# Designing a minibinder against leucyl/phenylalanyl-tRNA--protein transferase

On this Streptomyces leucyl/phenylalanyl-tRNA--protein transferase, the binder covers a surface of mixed character. A target helix presents hydrophobic side chains among acidic ones, while nearby strands and loops offer aromatic rings, glutamines and further charges.

Target sequence: MPDTATGGPVTATPGPDTDGSSWRDTRPGPGGQVPAAVGGELSGATLLDAYRLGVFCQPTEDPEQIMVNREIYAPDVASGEIPTLPGGADPYGVLWWSPSQRSLLPVDGFRLGRRGTKHHRQNPGVVSTFDTAFDEVVERCREGRETLWLTDPLVSGLRSLHREGAVHSLEIRAGGKLVAGLVGYAFPRVFVVDTAFQCEPHCLKALYLDLALRAREAGIEFIDLQVDAEHKRRLGATLHERDLYLGLLAGDRKAETALNAAPRSLARNLREYSATTEDKS

Starting binder, 93 residues: MEDDEDEDEDEALKELFERLRRRFERYFELYRSDRDLEDDFKDLFERYFDAIFGGNGDVEEEFKEFLRDLKEFPKKNKGLFPLLRNIFNGLRD

Folding the sequences together gives this model.
Amino acid sequence: MPDTATGGPVTATPGPDTDGSSWRDTRPGPGGQVPAAVGGELSGATLLDAYRLGVFCQPTEDPEQIMVNREIYAPDVASGEIPTLPGGADPYGVLWWSPSQRSLLPVDGFRLGRRGTKHHRQNPGVVSTFDTAFDEVVERCREGRETLWLTDPLVSGLRSLHREGAVHSLEIRAGGKLVAGLVGYAFPRVFVVDTAFQCEPHCLKALYLDLALRAREAGIEFIDLQVDAEHKRRLGATLHERDLYLGLLAGDRKAETALNAAPRSLARNLREYSATTEDKS
Amino acid sequence: MEDDEDEDEDEALKELFERLRRRFERYFELYRSDRDLEDDFKDLFERYFDAIFGGNGDVEEEFKEFLRDLKEFPKKNKGLFPLLRNIFNGLRD
Repeated sequence: MPDTATGGPVTATPGPDTDGSSWRDTRPGPGGQVPAAVGGELSGATLLDAYRLGVFCQPTEDPEQIMVNREIYAPDVASGEIPTLPGGADPYGVLWWSPSQRSLLPVDGFRLGRRGTKHHRQNPGVVSTFDTAFDEVVERCREGRETLWLTDPLVSGLRSLHREGAVHSLEIRAGGKLVAGLVGYAFPRVFVVDTAFQCEPHCLKALYLDLALRAREAGIEFIDLQVDAEHKRRLGATLHERDLYLGLLAGDRKAETALNAAPRSLARNLREYSATTEDKS
Repeated sequence: MEDDEDEDEDEALKELFERLRRRFERYFELYRSDRDLEDDFKDLFERYFDAIFGGNGDVEEEFKEFLRDLKEFPKKNKGLFPLLRNIFNGLRD
């Protein structure tokens, strides 16, 4: 069918149905120290729209926490500062955050540190896999948490996005066992880490090294670690103003390559890291 | 002349107050990030402990005022967003 560029007959179907997104008719509020929104369904469409808008969620099914959320934020909802997303059960069961600053790790600025480098050289035989154990990674991220924010609706939404290729899992395996993992969203310039786990100290550093190398290969510029923490700063993350972060998300850039899903060895990753960072004093 | 439902609701709020206090204590044990901030929160919880546990019958109103003061506390420290998120919503990495 040669020519539709000049306004000839159109046989294309409409684009993807956005009616399933709770963000369809609602924009985030100002955020910062209060949520940018409350409520909504945690469908894949809702999650993907949120993360494109620079907003991340924190659901709860604990009735006492929902009551606390309501008491604190209902005045801001009533004033219009915090919009309410349609859908879902109780709006105060889902908080959406848009902090004024974002913790971003430049993929070229990752630092493993001296102890991390020594530890991993002493533990060969560690490999990474990509998109091979999403459900297991999520379950491991749910374990041991004082308050469960990875609720079943959130997991279902993430799984839907994983099947569509928008959400990925990265796995670190030692002796075949899953010892660290993460789940995140891949955007053209930013990889957003949503949750991660490790079995032992140092495993997260191997995970982030592997992610940084894959992201750099794909042309991704930053790993988004969401909120500030000392351990994130030690990895090389710095705080960025939200407007700069939103600009990274809004960029209409075609990725040069997709994220490479091939397994990698930690030994290879350490050689590549050492080749680019040998100027430590 | 107290209603049994009011006393049950008051006890639930007292238990929630103690649960929030334990979340703050757990956070500062794990992160050890700012002793002045930790002391400020201890003072806030101590200030409201007597108001909430003192048996005057205004437990719900005192609890709501506690939450309002806790929400407004970030005005004293611009870096409180992650802490308040953890306190009110549980820990999220």

Helices 1 and 3 of the binder meet the target helix that carries E64, V68 and I72. Binder helix 4 and the C-terminal tail reach target Q58, W97 and D194. All structures and binding outcomes here are predictions from a modeled interface, not measurements. Each variant is built on the parent sequence, meaning the best design so far, and compared with it.

Variant 1. The binder receives R19F in helix 1, K64F in helix 3 and F88H in helix 4. Originally, R19 forms salt bridges with target D62 and E64, K64 rests on target E71, and F88 lies against target I72. Together: a worse predicted binder. The pose shifts, with F19 against target E64, Q65 and V68, F64 still on target E71, and H88 moving to target T147. Hydrogen bonds to target Q58 also disappear. Lost charge pairing and displaced packing may both contribute, but the substitutions cannot be judged separately. The starting design remains the parent sequence.

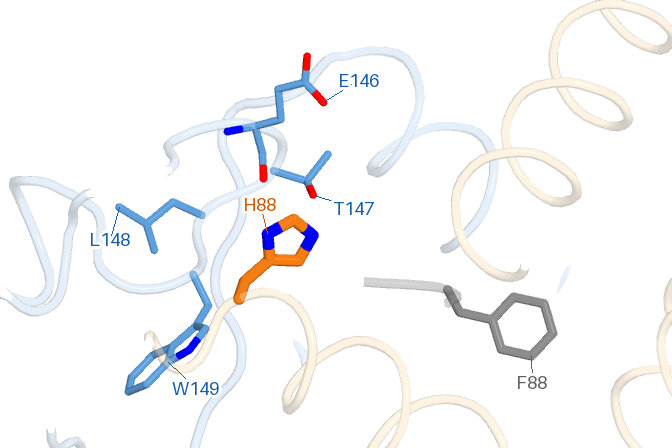
Binder F88H near target E146, T147 and W149, with the old binder laid onto the new pose; the old side chain is gray, the new one orange and the target's residues blue. Here and below, any dashes link polar atoms that lie close in one sampled model; the text counts only contacts that most of the models share.

Variant 2. L16G removes a leucine of binder helix 1 that sits against target E64 and V68. Predicted affinity for the target: greatly worsened. No reliable pose emerges, so there are no new contacts to read. Glycine offers no side chain for packing and tends to destabilize helices, and either effect could explain the loss. Leucine stays.

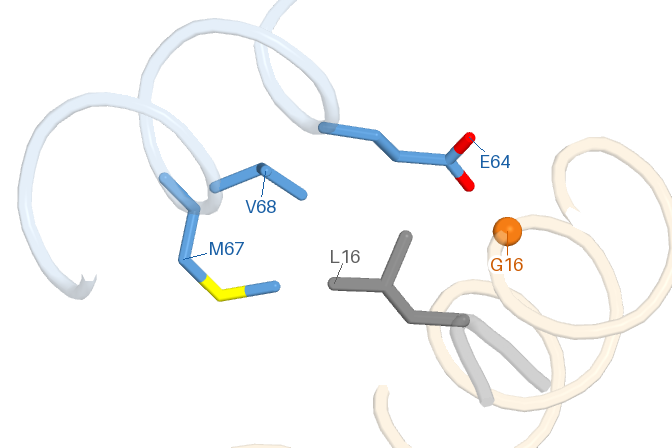
Binder L16G with target E64, M67 and V68.

Variant 3. L91D places an acid in the binder's tail, where leucine makes no consistent contact with the target. In this variant, the binder's predicted hold is stronger. D91 only grazes target R145, T147 and W149, and binder R85 loses its hydrogen bond to target Q58. A negative charge near that target arginine may suit the site better than an unused hydrophobic group, although such light contacts are thin evidence. L91D joins the parent sequence.

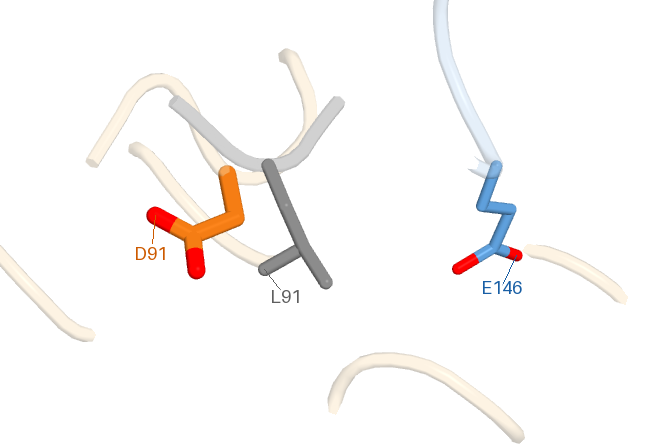
Binder L91D beside target E146.

Variant 4. G90D alters the neighboring tail residue, a glycine whose backbone hydrogen-bonds to target Q58. The substitution is predicted to disfavor binding. That bond is lost, D90 merely brushes target R145 and E146, and binder R85 trades its packing on target W97 and V227 for contacts with target F56 and Q226. Glycine probably permits a backbone shape that aspartate adopts less easily, and it is retained.

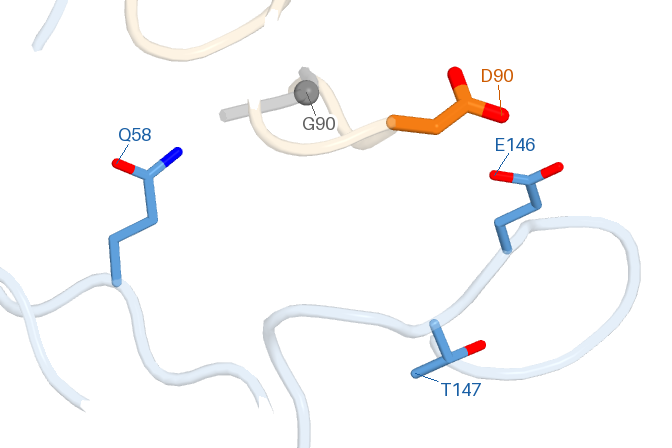
Binder G90D with target Q58, E146 and T147.

Variant 5. A12V, R19E and K64R enter the binder together. In the parent sequence, A12 grazes target E64, R19 pairs with target D62 and E64, and K64 lies on target E71. In the model, the combination greatly weakens binding. V12 reaches target M67 and R64 forms a salt bridge with target E71, but E19 has no lasting partner. Reversing a positive charge beside the target's acids is the likeliest cause, though it is not tested alone. None of the three is kept.

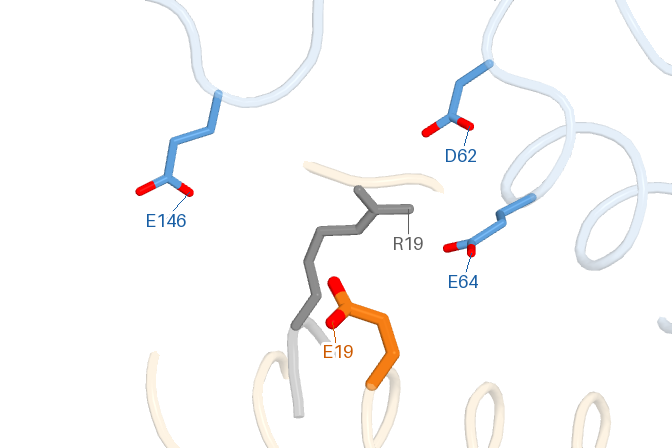
Binder R19E with target D62, E64 and E146.

Variant 6. L84F enlarges a residue of binder helix 4 that lightly touches target Q33. Against the parent sequence, it is predicted to lose on binding. The ring finds no steady contact with the target, and so small a change at the interface does not explain the result. Leucine stays.

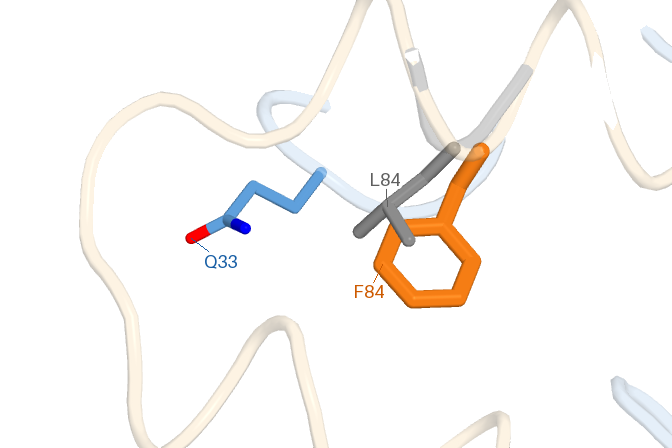
Binder L84F near target Q33.

Variant 7. D93Q neutralizes the side chain of the binder's terminal residue, which skims target R145, L225 and K232. The prediction: a worse binder. Q93 hydrogen-bonds to target Q226, K232 and the backbone of V193. Elsewhere, however, binder R19 loses target D62 and binder R23 loses target Q65. In this background, the tail's new contacts may come at the expense of helix 1, which is why the whole interface deserves inspection after a local change. The parent sequence is unchanged.

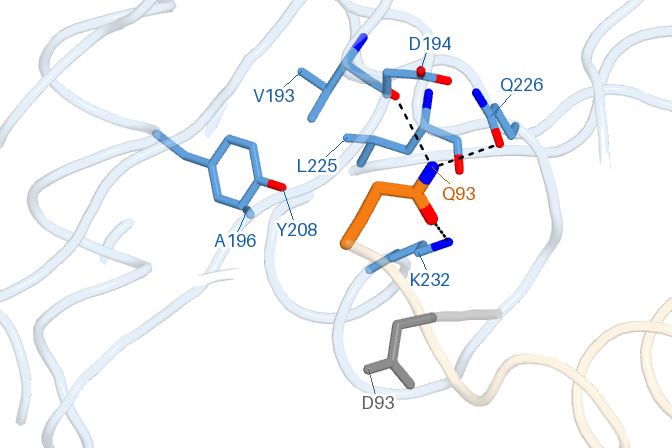
Binder D93Q among target V193, Q226 and K232, with the old binder laid onto the new pose.

Variant 8. This variant combines A12N, R92Q and D93W. Binder A12 and D93 touch the target only lightly. Binder R92 forms a salt bridge with target D194, hydrogen-bonds to target Y51 and Q226, and lies against target F56, Q58 and W149. Computed affinity for the target: greatly worsened. The pose shifts, N12 has no steady partner, Q92 keeps only target W149, and W93 settles against target A196, Y208 and K232. Glutamine lacks arginine's reach and charge, which probably matters, but the bulky tryptophan could also displace the tail. All three substitutions are dropped.

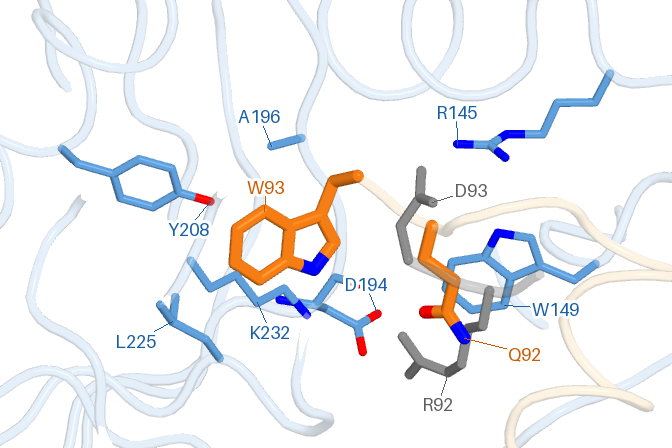
Binder R92Q and D93W with target W149, D194, A196, Y208 and K232.

Variant 9. N89L replaces an asparagine at the end of binder helix 4 that hydrogen-bonds to target N69 and, through its backbone, to target Q58. In this variant, the binder's modeled hold on the target is weaker. Leucine rests against target Q58 and Q65 and makes a backbone hydrogen bond to target T147, but the original bonds vanish, as do contacts from binder L16, R19 and R23. A small polar amide seems to seat this region better than a hydrophobic branch. Asparagine stays.

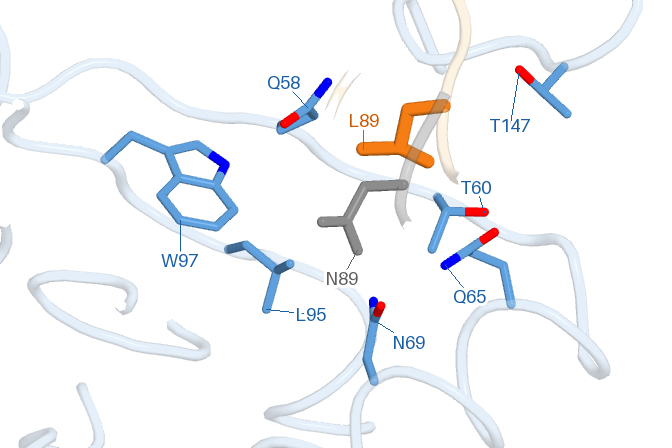
Binder N89L with target Q58, Q65, N69 and T147.

Variant 10. F88Q changes the binder phenylalanine whose ring lies on target I72 and whose backbone bonds to target Q65. The substitution is expected to disfavor binding. Q88 rests against target Q65 but leaves I72, and binder R19 loses target D62. Histidine at this position also leaves target I72 in variant 1, suggesting that the patch prefers a hydrophobic partner. Phenylalanine is retained.

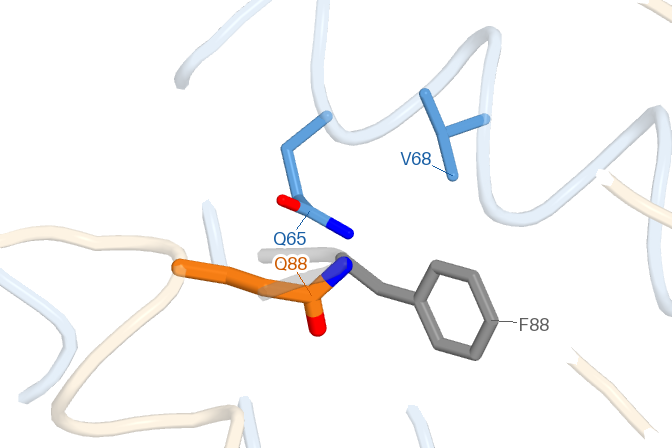
Binder F88Q near target Q65 and V68, with the old binder laid onto the new pose.

Variant 11. N89Y puts an aromatic ring in place of the binder asparagine that bonds to target Q58 and N69. In the model, this weakens binding. Tyrosine keeps both hydrogen bonds and presses against target L95 and W97, yet binder R19, F63 and R85 lose target D62, V68 and V227, respectively. Accommodating the ring may disturb the fit elsewhere. The parent sequence stands.

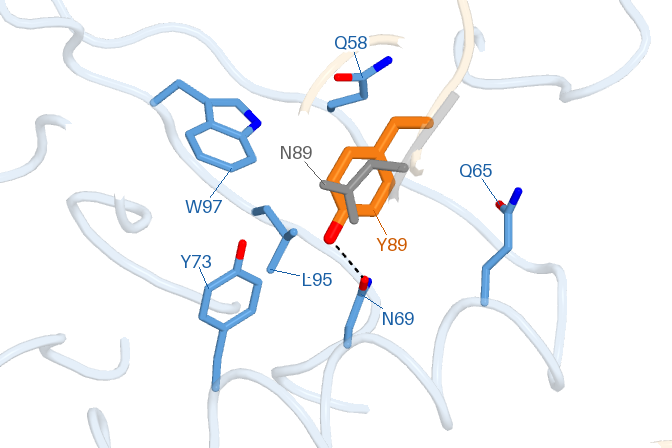
Binder N89Y with target Q58, N69, L95 and W97.

Variant 12. P74G replaces a proline in binder helix 3 that just reaches target Q33. Against the parent sequence, it is predicted to win on binding. The G74 backbone now hydrogen-bonds to target Q33, and the backbone of binder D93 gains a bond to target R145. Proline restricts the chain and has no amide hydrogen, so its removal plausibly frees the backbone to meet the target. P74G is carried forward with L91D.

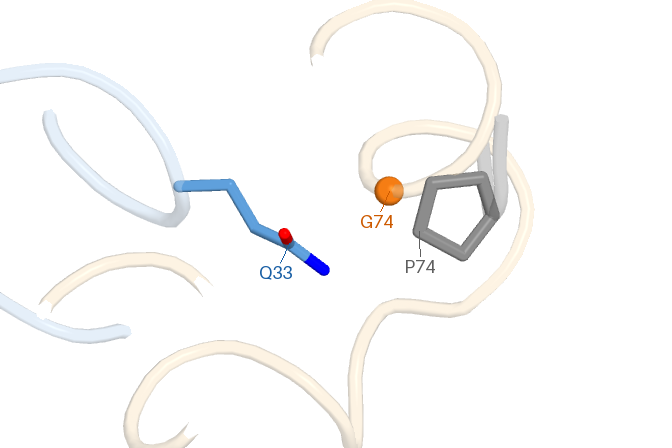
Binder P74G beside target Q33.

Variant 13. L30D introduces an acid into binder helix 1, where leucine grazes target E230. The computed result: a worse binder. D30 makes no lasting contact, and the bond from binder G74 to target Q33 is lost. Repulsion from target E230 or aspartate's low helix propensity could be responsible, but the contacts do not settle this. Leucine stays.

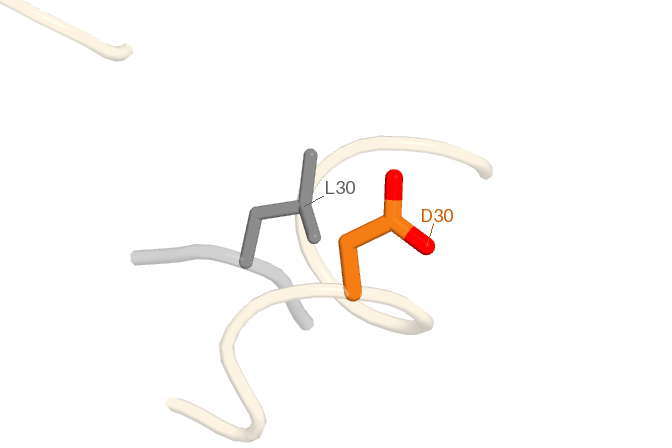
Binder L30D, with the old binder laid onto the new pose and no target residue close enough to draw.

Variant 14. A12R, G79D and D93Q are made together. Binder A12 skims target E64, G79 in helix 4 has no steady partner, and D93 forms a salt bridge with target K232 and a backbone bond to target R145. Predicted affinity for the target: improved. R12 forms a salt bridge with target E64, D79 brushes target Q101, and Q93 keeps only the backbone bond. Binder Y31 and S33 also gain hydrogen bonds to target E230. The new charge pair is a plausible contributor, especially as D93Q alone fares worse in an earlier parent sequence, but no variant isolates it. All three are carried forward.

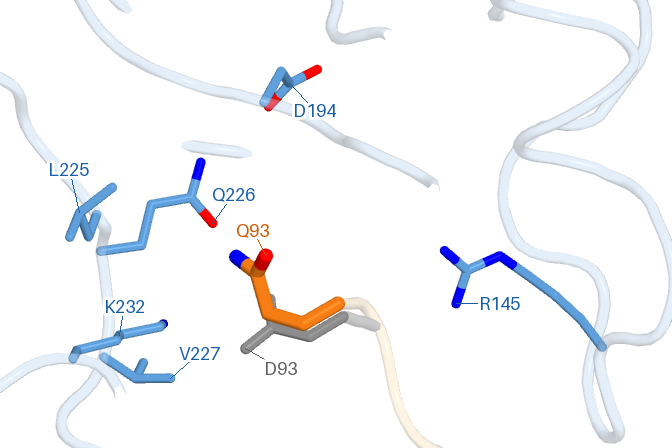
Binder D93Q with target R145, D194, Q226 and K232.

Variant 15. N89Y is made in the updated parent sequence, where binder N89 bonds to target Q58 and N69 and also lies against target L95 and W97. In this variant, the binder's predicted hold is much weaker. Tyrosine retains that packing and the bond to target N69 but loses the backbone bond to target Q58. Binder L16, R19 and R23 lose contacts too. As in variant 11, the extra bulk appears to unsettle other parts of the interface, and the substitution is dropped.

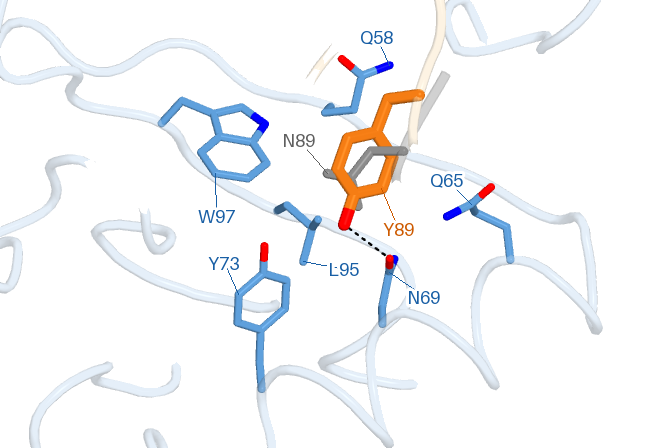
Binder N89Y among target Q58, Q65, N69, L95 and W97.

The best design is variant 14, which carries A12R, P74G, G79D, L91D and D93Q. It is predicted to bind far better than the starting design, and its interface is modeled with confidence.

Final sequence: MEDDEDEDEDERLKELFERLRRRFERYFELYRSDRDLEDDFKDLFERYFDAIFGGNGDVEEEFKEFLRDLKEFGKKNKDLFPLLRNIFNGDRQ

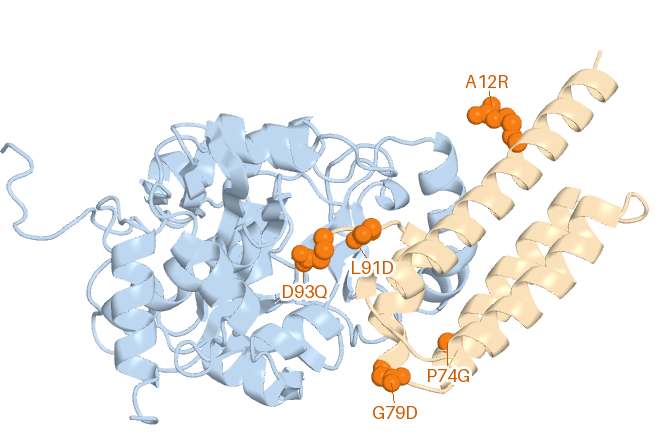
The final complex, with the target pale blue, the binder pale orange and the side chains that differ from the start shown as orange spheres.

Along the target helix, the predictions favor hydrophobic packing bordered by positive charge. Binder L16, F63, L67 and F88 cover target V68 and I72, while binder R12, R19, R68 and K71 pair with the acids among target D62, E64, E71 and D76. Nearby, the ring of binder F81 lies against target W97, P99 and V227. Of these positions, only 16 and 88 are tested individually, and both favor their original hydrophobic side chains.

Around target Q58 and D194, the predictions favor a compact asparagine at binder position 89, glycine at 90, aspartate at 91 and, judging from its contacts, arginine at 92. Glycine is preferred to proline at binder position 74, facing target Q33. The predictions argue against leucine or tyrosine at 89, phenylalanine at 84, aspartate at 30 or 90, and combinations that remove binder R19 or R92. Extra contacts near the binder's C-terminus are disfavored when they cost helix 1 its contacts with the target.